Engineer: The target is a PAS domain-containing protein from Rhodospirillales: MIEQSTMATLASFSLPESAAPKIKALHDYWQSIHPAAGVLPGRRHFDPIDIPELLPSIWMIDVQRAPRRFRFRLVGTEIVKFTGRDVTGRWLDEVYPDYEKTEAYSMHRDCAETGRPGYRKSGVLSNPRRGRVEAERLYLPLAEDGHTVNIVLVMTLYSGEPSPRRL

The starting minibinder is: MSKKLERILINIAEYVKWQIEDNGLSPEEFEKSKKEFFKRWQRKKAAKYGLSEEEKKELERIIEELVRFKKLFTFLSK

The predicted pose of the binder on its target:
């Protein structure tokens, strides 16, 4: 039966060796803040002062469960600069009308339901001034009670043609 | 300002922006909370950068001005 193999694949997360240094750094940080084996970190364990250089590329999604719905809690400045708008506080299904049909929804849902990280490097973005741009994303669960995911922490790094914004 | 100090300033500004947004603070509410934010920064980061007392005060002053004049996002967008 193929379904059990799919579940096992989702359970055995690892980052590829080619993952960006900032992606690896955030994953390492998230691992380091686990309060115990089998207990997820919550928002209270995530301390922005430990990783200020990563914050511009990070955004948070609040998870509502009854009914299941996702809302932008916070959007890092590099993401706002790329998209041209700050959607903090908005519901994802209101910003993206077909949200539940997107790969992003599947990644958010899977992270929230399984409590396991997700990683995706694809999603070619067309930009009239910048051409083709790829997005590299890491999805990390946070659970205030240690078990029920209530925040999905996402890092997004854009690559492709040079950005006019520089560090 | 040196490239090292500028990079440190950017890191502080990102941290402060994150705290403002995560807590939903207005610039006025930041002014009430800033001593605690800067105490945390000093304790966790300032010694690691090897900053003098004058450098620490100057960086904090710049951040306070950026928040007060609503220039924090503009600064970080450069």
């Amino acid at each position: 039966m193929i379904e059990q193999s799919t579940m096992a694949t989702l359970a055995s997360f690892s980052l590829p060796e080619s993952a960006a240094p900032k992606i690896k750094a955030l994953h390492d940080y998230w691992q380091s803040i686990h309060p115990a084996a089998g207990v997820l970190p919550g928002r209270r364990h995530f301390d922005p002062i430990d990783i200020p250089e990563l914050l511009p590329s990070i955004w948070m999604i609040d998870v509502q469960r009854a009914p299941r719905r996702f809302r932008f809690r916070l959007v890092g400045t590099e993401i706002v600069k790329f998209t041209g708008r700050d959607v903090t506080g908005r519901w994802l299904d209101e910003v993206y009308p077909d949200y539940e049909k997107t790969e992003a929804y599947s990644m958010h849902r899977d992270c929230a339901e399984t409590g396991r990280p997700g990683y995706r490097k694809s999603g070619v973005l067309s930009n009239p001034r910048r051409g083709r741009v790829e997005a590299e994303r890491l999805y990390l669960p946070l659970a205030e009670d240690g078990h029920t995911v209530n925040i999905v922490l996402v890092m997004t790094l854009y690559s492709g043609e040079p950005s006019p914004r520089r560090l | 300002m040196s490239k090292k100090l500028e990079r440190i300033l950017i890191n502080i500004a990102e941290y402060v922006k994150w705290q403002i947004e995560d807590n939903g603070l207005s610039p006025e509410e930041f002014e009430k909370s800033k001593k605690e934010f800067f105490k945390r920064w000093q304790r966790k980061k300032a010694a690691k950068y090897g900053l003098s007392e004058e450098e620490k005060k100057e960086l904090e002053r710049i951040i306070e001005e950026l928040v007060r004049f609503k220039k924090l996002f503009t600064f970080l967008s450069k």

Analyst: Every structure here is modelled, and every verdict on binding is a prediction from that model, not a measurement.

Engineer: What does changing the binder's glutamate 21 to valine do?

Analyst: It ranks higher and becomes the reference. Glu21, on the binder's first helix, sits near the target's Asp86, a like charge. Valine probably helps by removing that repulsion and resting against the target's hydrophobic Leu74.

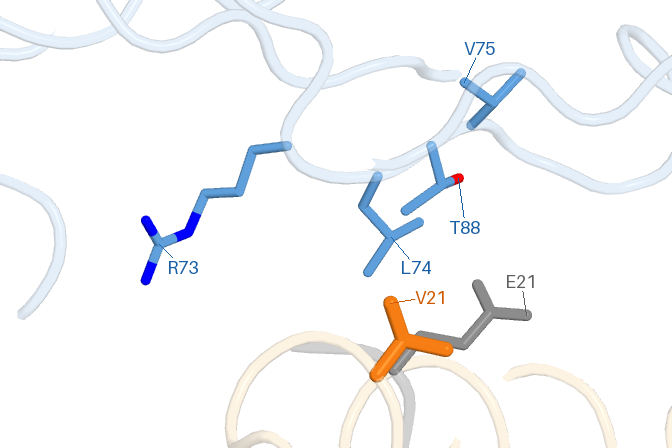
Glutamate 21 to valine near target Leu74 and Val75, with the old side chain gray, the new one orange and target residues blue. These views use one predicted model apiece and draw its polar contacts as dashes; a bond that most other predictions lack is treated as absent in the text.

Engineer: With Val21 kept, what about asparagine 11 to leucine, lysine 17 to leucine and lysine 78 to alanine?

Analyst: That mutant ranks lower, with no reliable placement on the target. In the reference, Asn11 touches target Pro52 and Glu53, Lys17 hydrogen-bonds to the target's Val75 backbone, and Lys78's backbone bonds to target Lys81. Leucine cannot make Lys17's side-chain bond, which may contribute.

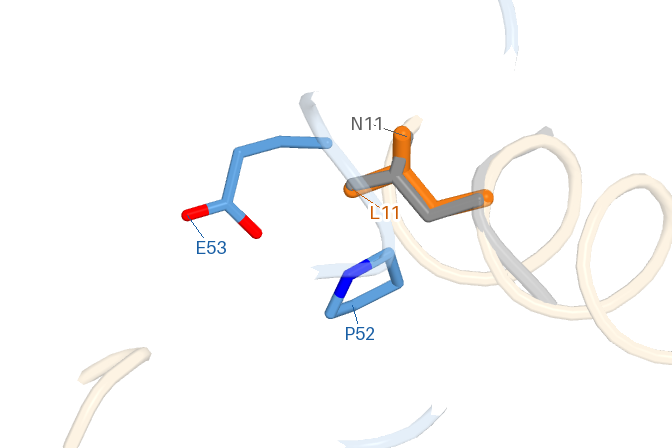
Asparagine 11 to leucine beside target Pro52 and Glu53.

Engineer: And asparagine 11 to arginine, tyrosine 15 to glutamate and leucine 76 to glutamine?

Analyst: Together they are predicted to be very damaging, leaving no trustworthy complex. Tyr15 normally covers target Pro48 and Ile49, while Leu76 meets target Thr77. Polar replacements plausibly suit these contacts poorly, though no single substitution can be blamed.

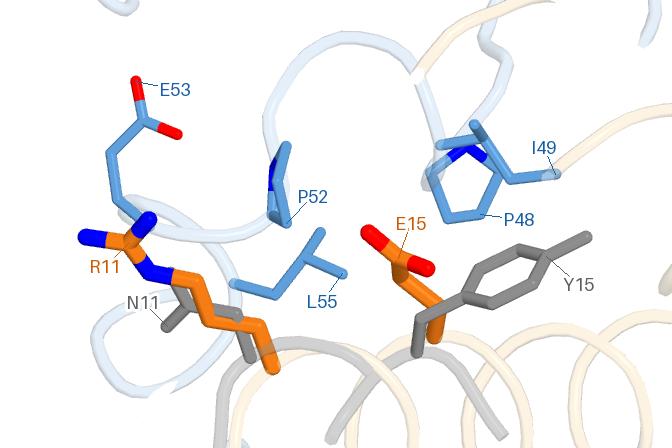
Tyrosine 15 to glutamate and asparagine 11 to arginine, with target Pro48, Ile49, Pro52 and Glu53.

Engineer: How does asparagine 11 to glutamine fare alone?

Analyst: It is predicted to be tolerated, ranking about level, so the reference stays. The longer amide keeps target Glu53 but leaves Pro52, and the binder's Asp22 picks up target Met60. That Pro52 contact seems dispensable.

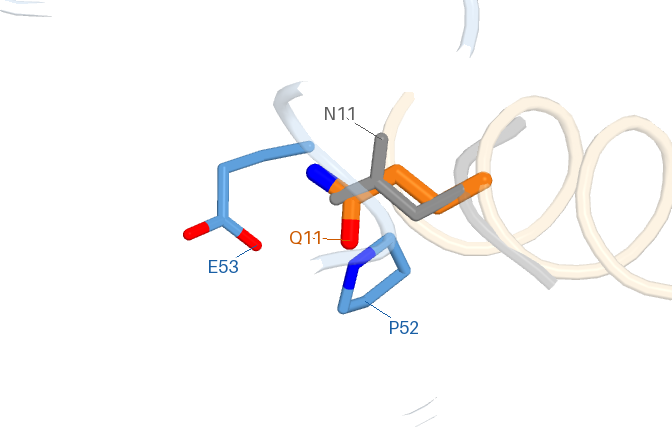
Asparagine 11 to glutamine beside target Pro52 and Glu53.

Engineer: What of lysine 17 to arginine, aspartate 22 to glutamine and lysine 44 to arginine?

Analyst: The combination is predicted to diminish binding. Arg17 keeps the bond to target Val75, but Gln22 trades salt bridges with target Arg43 and Arg73 for neutral contacts at Arg43 and Phe46. Arg44 still pairs with target Asp50 but loses Asp47. Lost charge pairing is a plausible cause, though binder residues 76 and 78 also lose contacts.

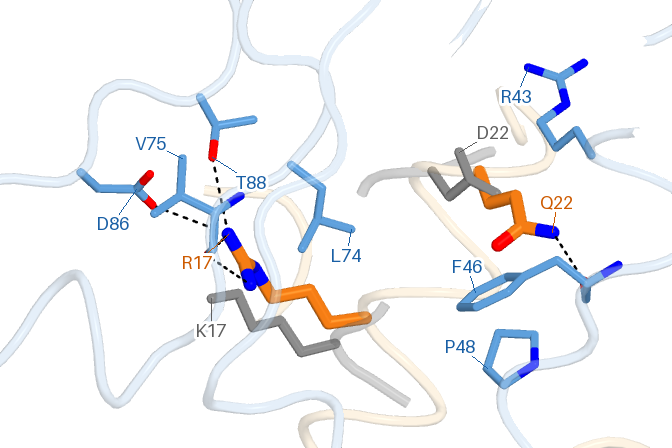
Aspartate 22 to glutamine and lysine 17 to arginine, with target Arg43, Phe46, Leu74 and Val75.

Engineer: Suppose lysine 17 to arginine comes with valine 21 to isoleucine and lysine 78 to arginine?

Analyst: This mutant is more likely to bind, by the model, and all three substitutions enter the reference. Arg17 keeps target Val75 and Thr77 and adds a salt bridge to Asp86. Ile21 stays against target Leu74, while Arg78 only grazes target Lys81. The new bridge may explain the gain, but it is not isolated.

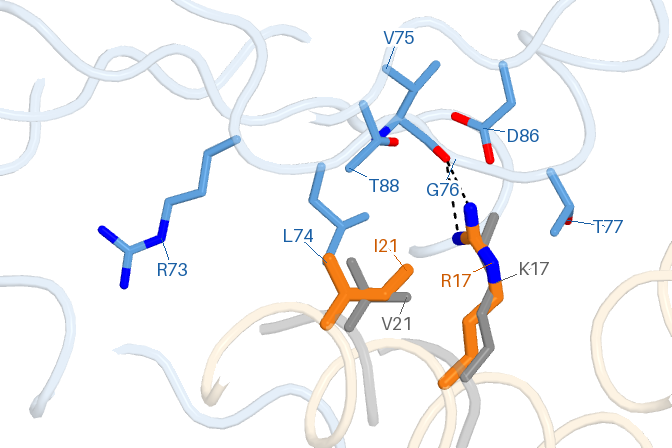
Lysine 17 to arginine and valine 21 to isoleucine, with target Leu74, Val75, Thr77 and Asp86.

Engineer: From there, what about arginine 17 to asparagine?

Analyst: It ranks lower. The short, neutral side chain loses both the target's Val75 backbone and Asp86, and only brushes Thr77. Reach and positive charge appear useful here.

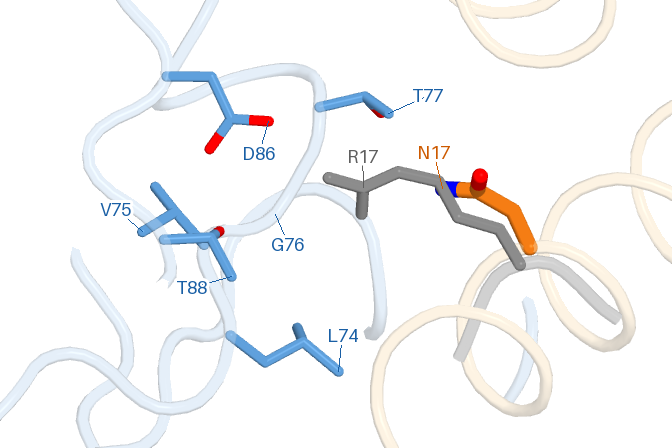
Arginine 17 to asparagine near target Val75, Thr77 and Asp86.

Engineer: How about glutamate 14 to leucine with arginine 40 to lysine?

Analyst: The pair is predicted to diminish binding sharply, and its placement is uncertain. Glu14 lies against target Pro56 and hydrogen-bonds to Thr77, which a leucine side chain cannot do. Lysine keeps the charge that Arg40 offers target Asp47, so I suspect position 14, without proof.

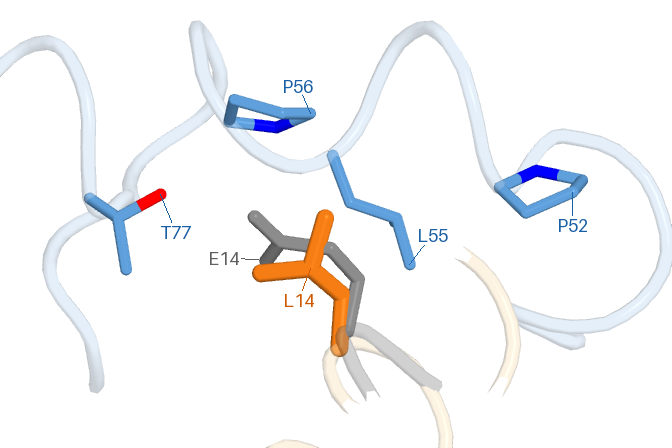
Glutamate 14 to leucine near target Pro56 and Thr77.

Engineer: What does tyrosine 15 to aspartate do by itself?

Analyst: It ranks far lower, with no dependable bound structure. A small acid replaces the ring covering target Pro48 and Ile49, close to the target's own Asp47. As with the earlier glutamate, negative charge seems ill suited to this hydrophobic patch.

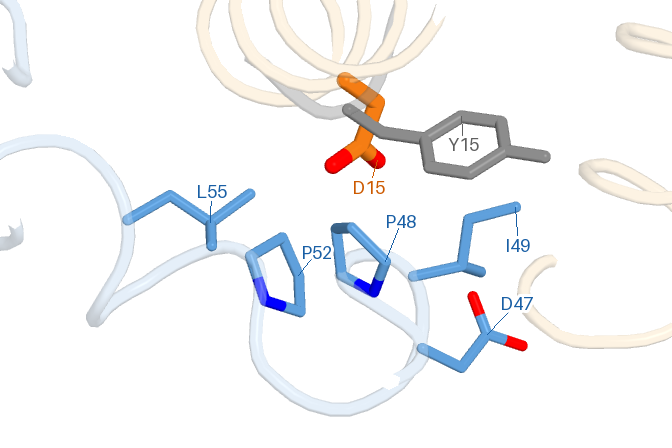
Tyrosine 15 to aspartate near target Asp47, Pro48 and Ile49.

Engineer: And tryptophan 18 to leucine with phenylalanine 73 to tyrosine?

Analyst: By the model, that mutant is much less likely to bind, and it finds no convincing position. Trp18 fills a hydrophobic pocket of target Phe46, Pro48, Leu55, Ile58, Met60 and Leu74, and Phe73 meets target Thr77 and Val80. Leucine may underfill the pocket, or tyrosine's hydroxyl may fit poorly.

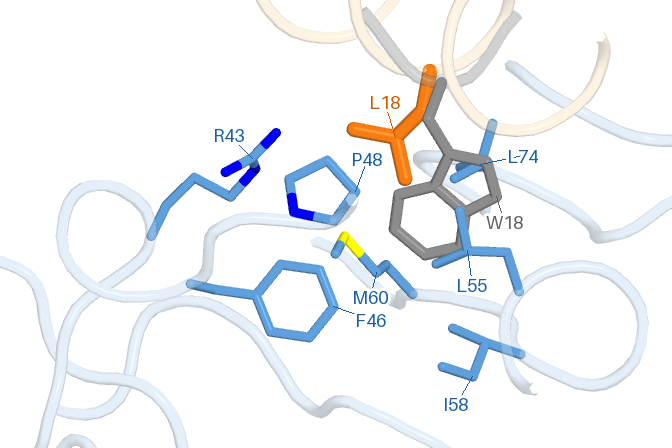
Tryptophan 18 to leucine among target Phe46, Pro48, Leu55, Ile58, Met60 and Leu74.

Engineer: What about glutamate 14 to lysine, arginine 40 to methionine and leucine 76 to methionine?

Analyst: They rank far lower, without a credible complex. The acid bonding to target Thr77 becomes a base, methionine cannot form a salt bridge to target Asp47, and Leu76's fit against that same threonine may change. Any of these could contribute.

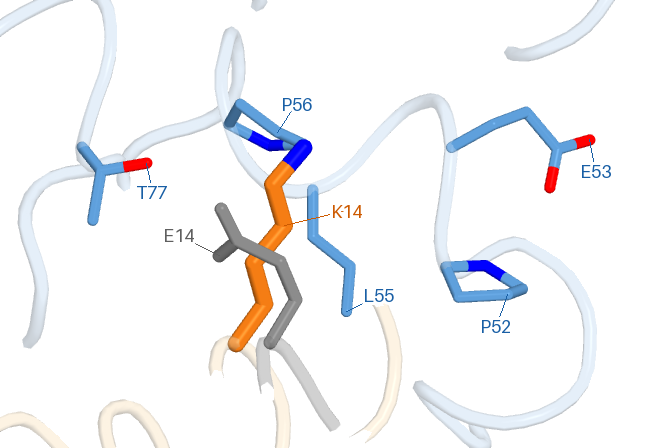
Glutamate 14 to lysine, overlaid on the reference pose, near target Pro56 and Thr77.

Engineer: Arginine 17 to tyrosine, together with leucine 76 to lysine?

Analyst: That is predicted to be severely damaging, and the binding geometry is unresolved. Tyrosine lacks the charge for target Asp86, while lysine brings a charge where Leu76 rests on target Thr77. Their effects cannot be separated.

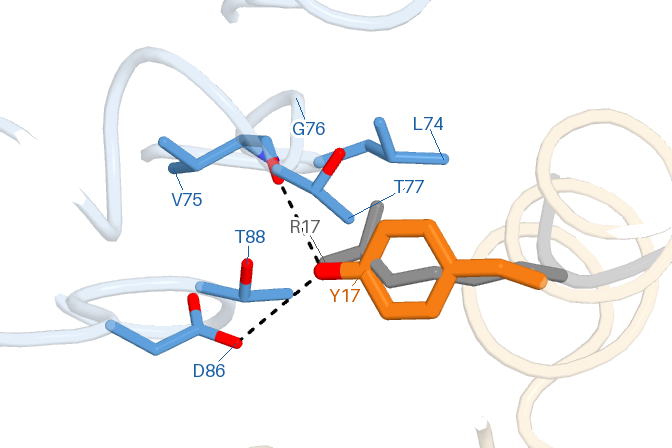
Arginine 17 to tyrosine near target Val75, Thr77 and Asp86.

Engineer: What happens with just lysine 44 to leucine?

Analyst: The mutant ranks lower. Leucine, on the second helix, still touches target Ile49 but gives up the salt bridges to Asp47 and Asp50, suggesting that hydrophobic contact alone is insufficient here. The binder's Phe73 and Leu76 also lose contacts.

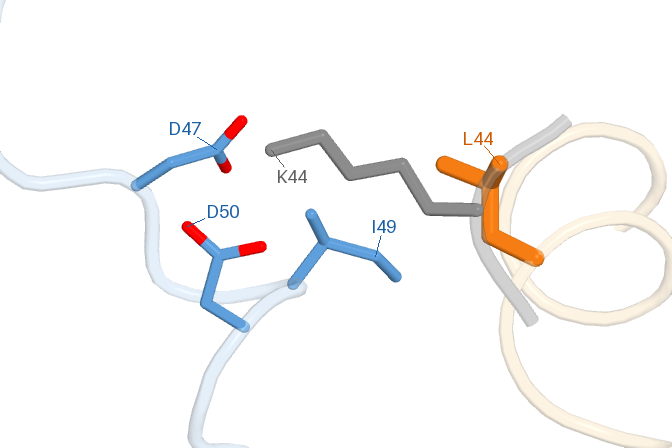
Lysine 44 to leucine beside target Asp47, Ile49 and Asp50.

Engineer: And glutamate 14 to arginine, arginine 40 to leucine and tryptophan 41 to tyrosine?

Analyst: These are predicted to diminish binding greatly, with no reliable docking. They reverse the charge beside target Thr77, remove a partner for Asp47 and shrink the ring against Ile49. Positions 14 and 40 again change together, so their roles stay entangled.

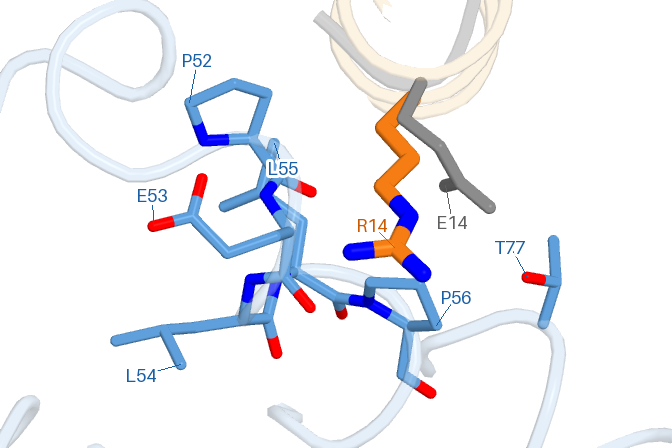
Glutamate 14 to arginine, overlaid on the reference pose, near target Pro56 and Thr77.

Engineer: How does phenylalanine 73 to methionine compare?

Analyst: It ranks far lower. Phe73, on the fourth helix, lies against target Thr77 and Val80, whereas methionine holds no lasting contact. The binder's Leu76 also loses Thr77, so the rigid ring may help seat this helix.

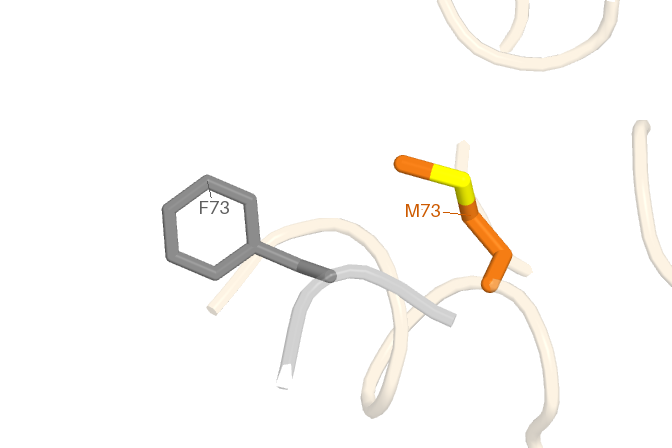
Phenylalanine 73 to methionine, with the old binder overlaid on the new pose and no target residue near enough to draw.

Engineer: What of glutamate 14 to leucine, tryptophan 18 to arginine and arginine 40 to methionine?

Analyst: That mutant is far less likely to bind, by the model, and has no well-defined placement. Arginine brings a charge to the target's hydrophobic pocket, probably a costly mismatch, but the side chains bonding to target Thr77 and Asp47 are replaced too.

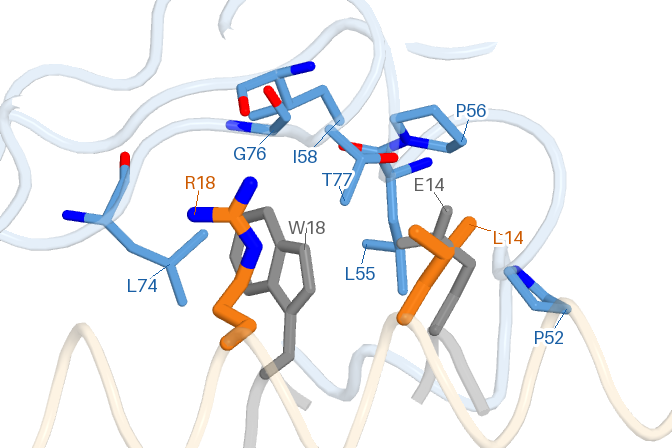
Tryptophan 18 to arginine and glutamate 14 to leucine, overlaid on the reference pose, with target Leu55, Pro56, Leu74 and Thr77.

Engineer: And tryptophan 18 to phenylalanine with serine 77 to leucine?

Analyst: The pair is predicted to boost binding and becomes the reference. Phe18 keeps the target pocket's contacts except Ile58. Ser77 only skims target Lys81, whereas Leu77 nestles against Val80 and Lys81. The binder's Gln19 also gains target Pro48. An aromatic ring in the pocket plus added hydrophobic contact may explain it, but neither substitution is tested alone.

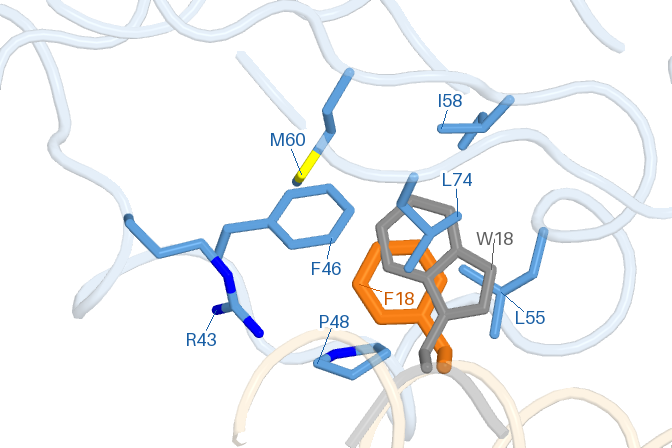
Tryptophan 18 to phenylalanine among target Phe46, Pro48, Leu55, Met60 and Leu74.

Engineer: Which design comes out best overall?

Analyst: This last one, which ranks far above the start and has a confidently predicted interface. It carries Arg17, Phe18, Ile21, Leu77 and Arg78: MSKKLERILINIAEYVRFQIIDNGLSPEEFEKSKKEFFKRWQRKKAAKYGLSEEEKKELERIIEELVRFKKLFTFLLR

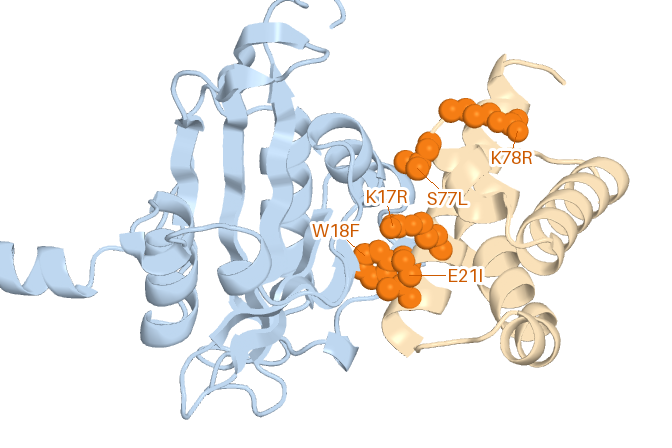
The final complex, with the target pale blue, the binder pale orange and side chains that differ from the start as orange spheres.

Engineer: So what does this target want from a binder?

Analyst: The predictions favor a hydrophobic center: an aromatic ring at binder position 18 in the pocket around target Phe46 and Leu55, Tyr15 over target Pro48 and Ile49, and a branched hydrophobe at 21 against target Leu74. On the fourth helix they favor Phe73 and, less certainly, leucines at 76 and 77, facing target Thr77, Val80 and Lys81.

Around that center they favor matched charges: Arg17 for target Asp86, Lys44 for target Asp47 and Asp50, and probably Asp22 for target Arg43 and Arg73. Binder Glu14 and Arg40 look worth keeping, though they only ever change together, while position 11 accepts either amide. The predictions argue against acids at 15 or 21, a short neutral residue at 17, an uncharged one at 44, and methionine in place of the ring at 73.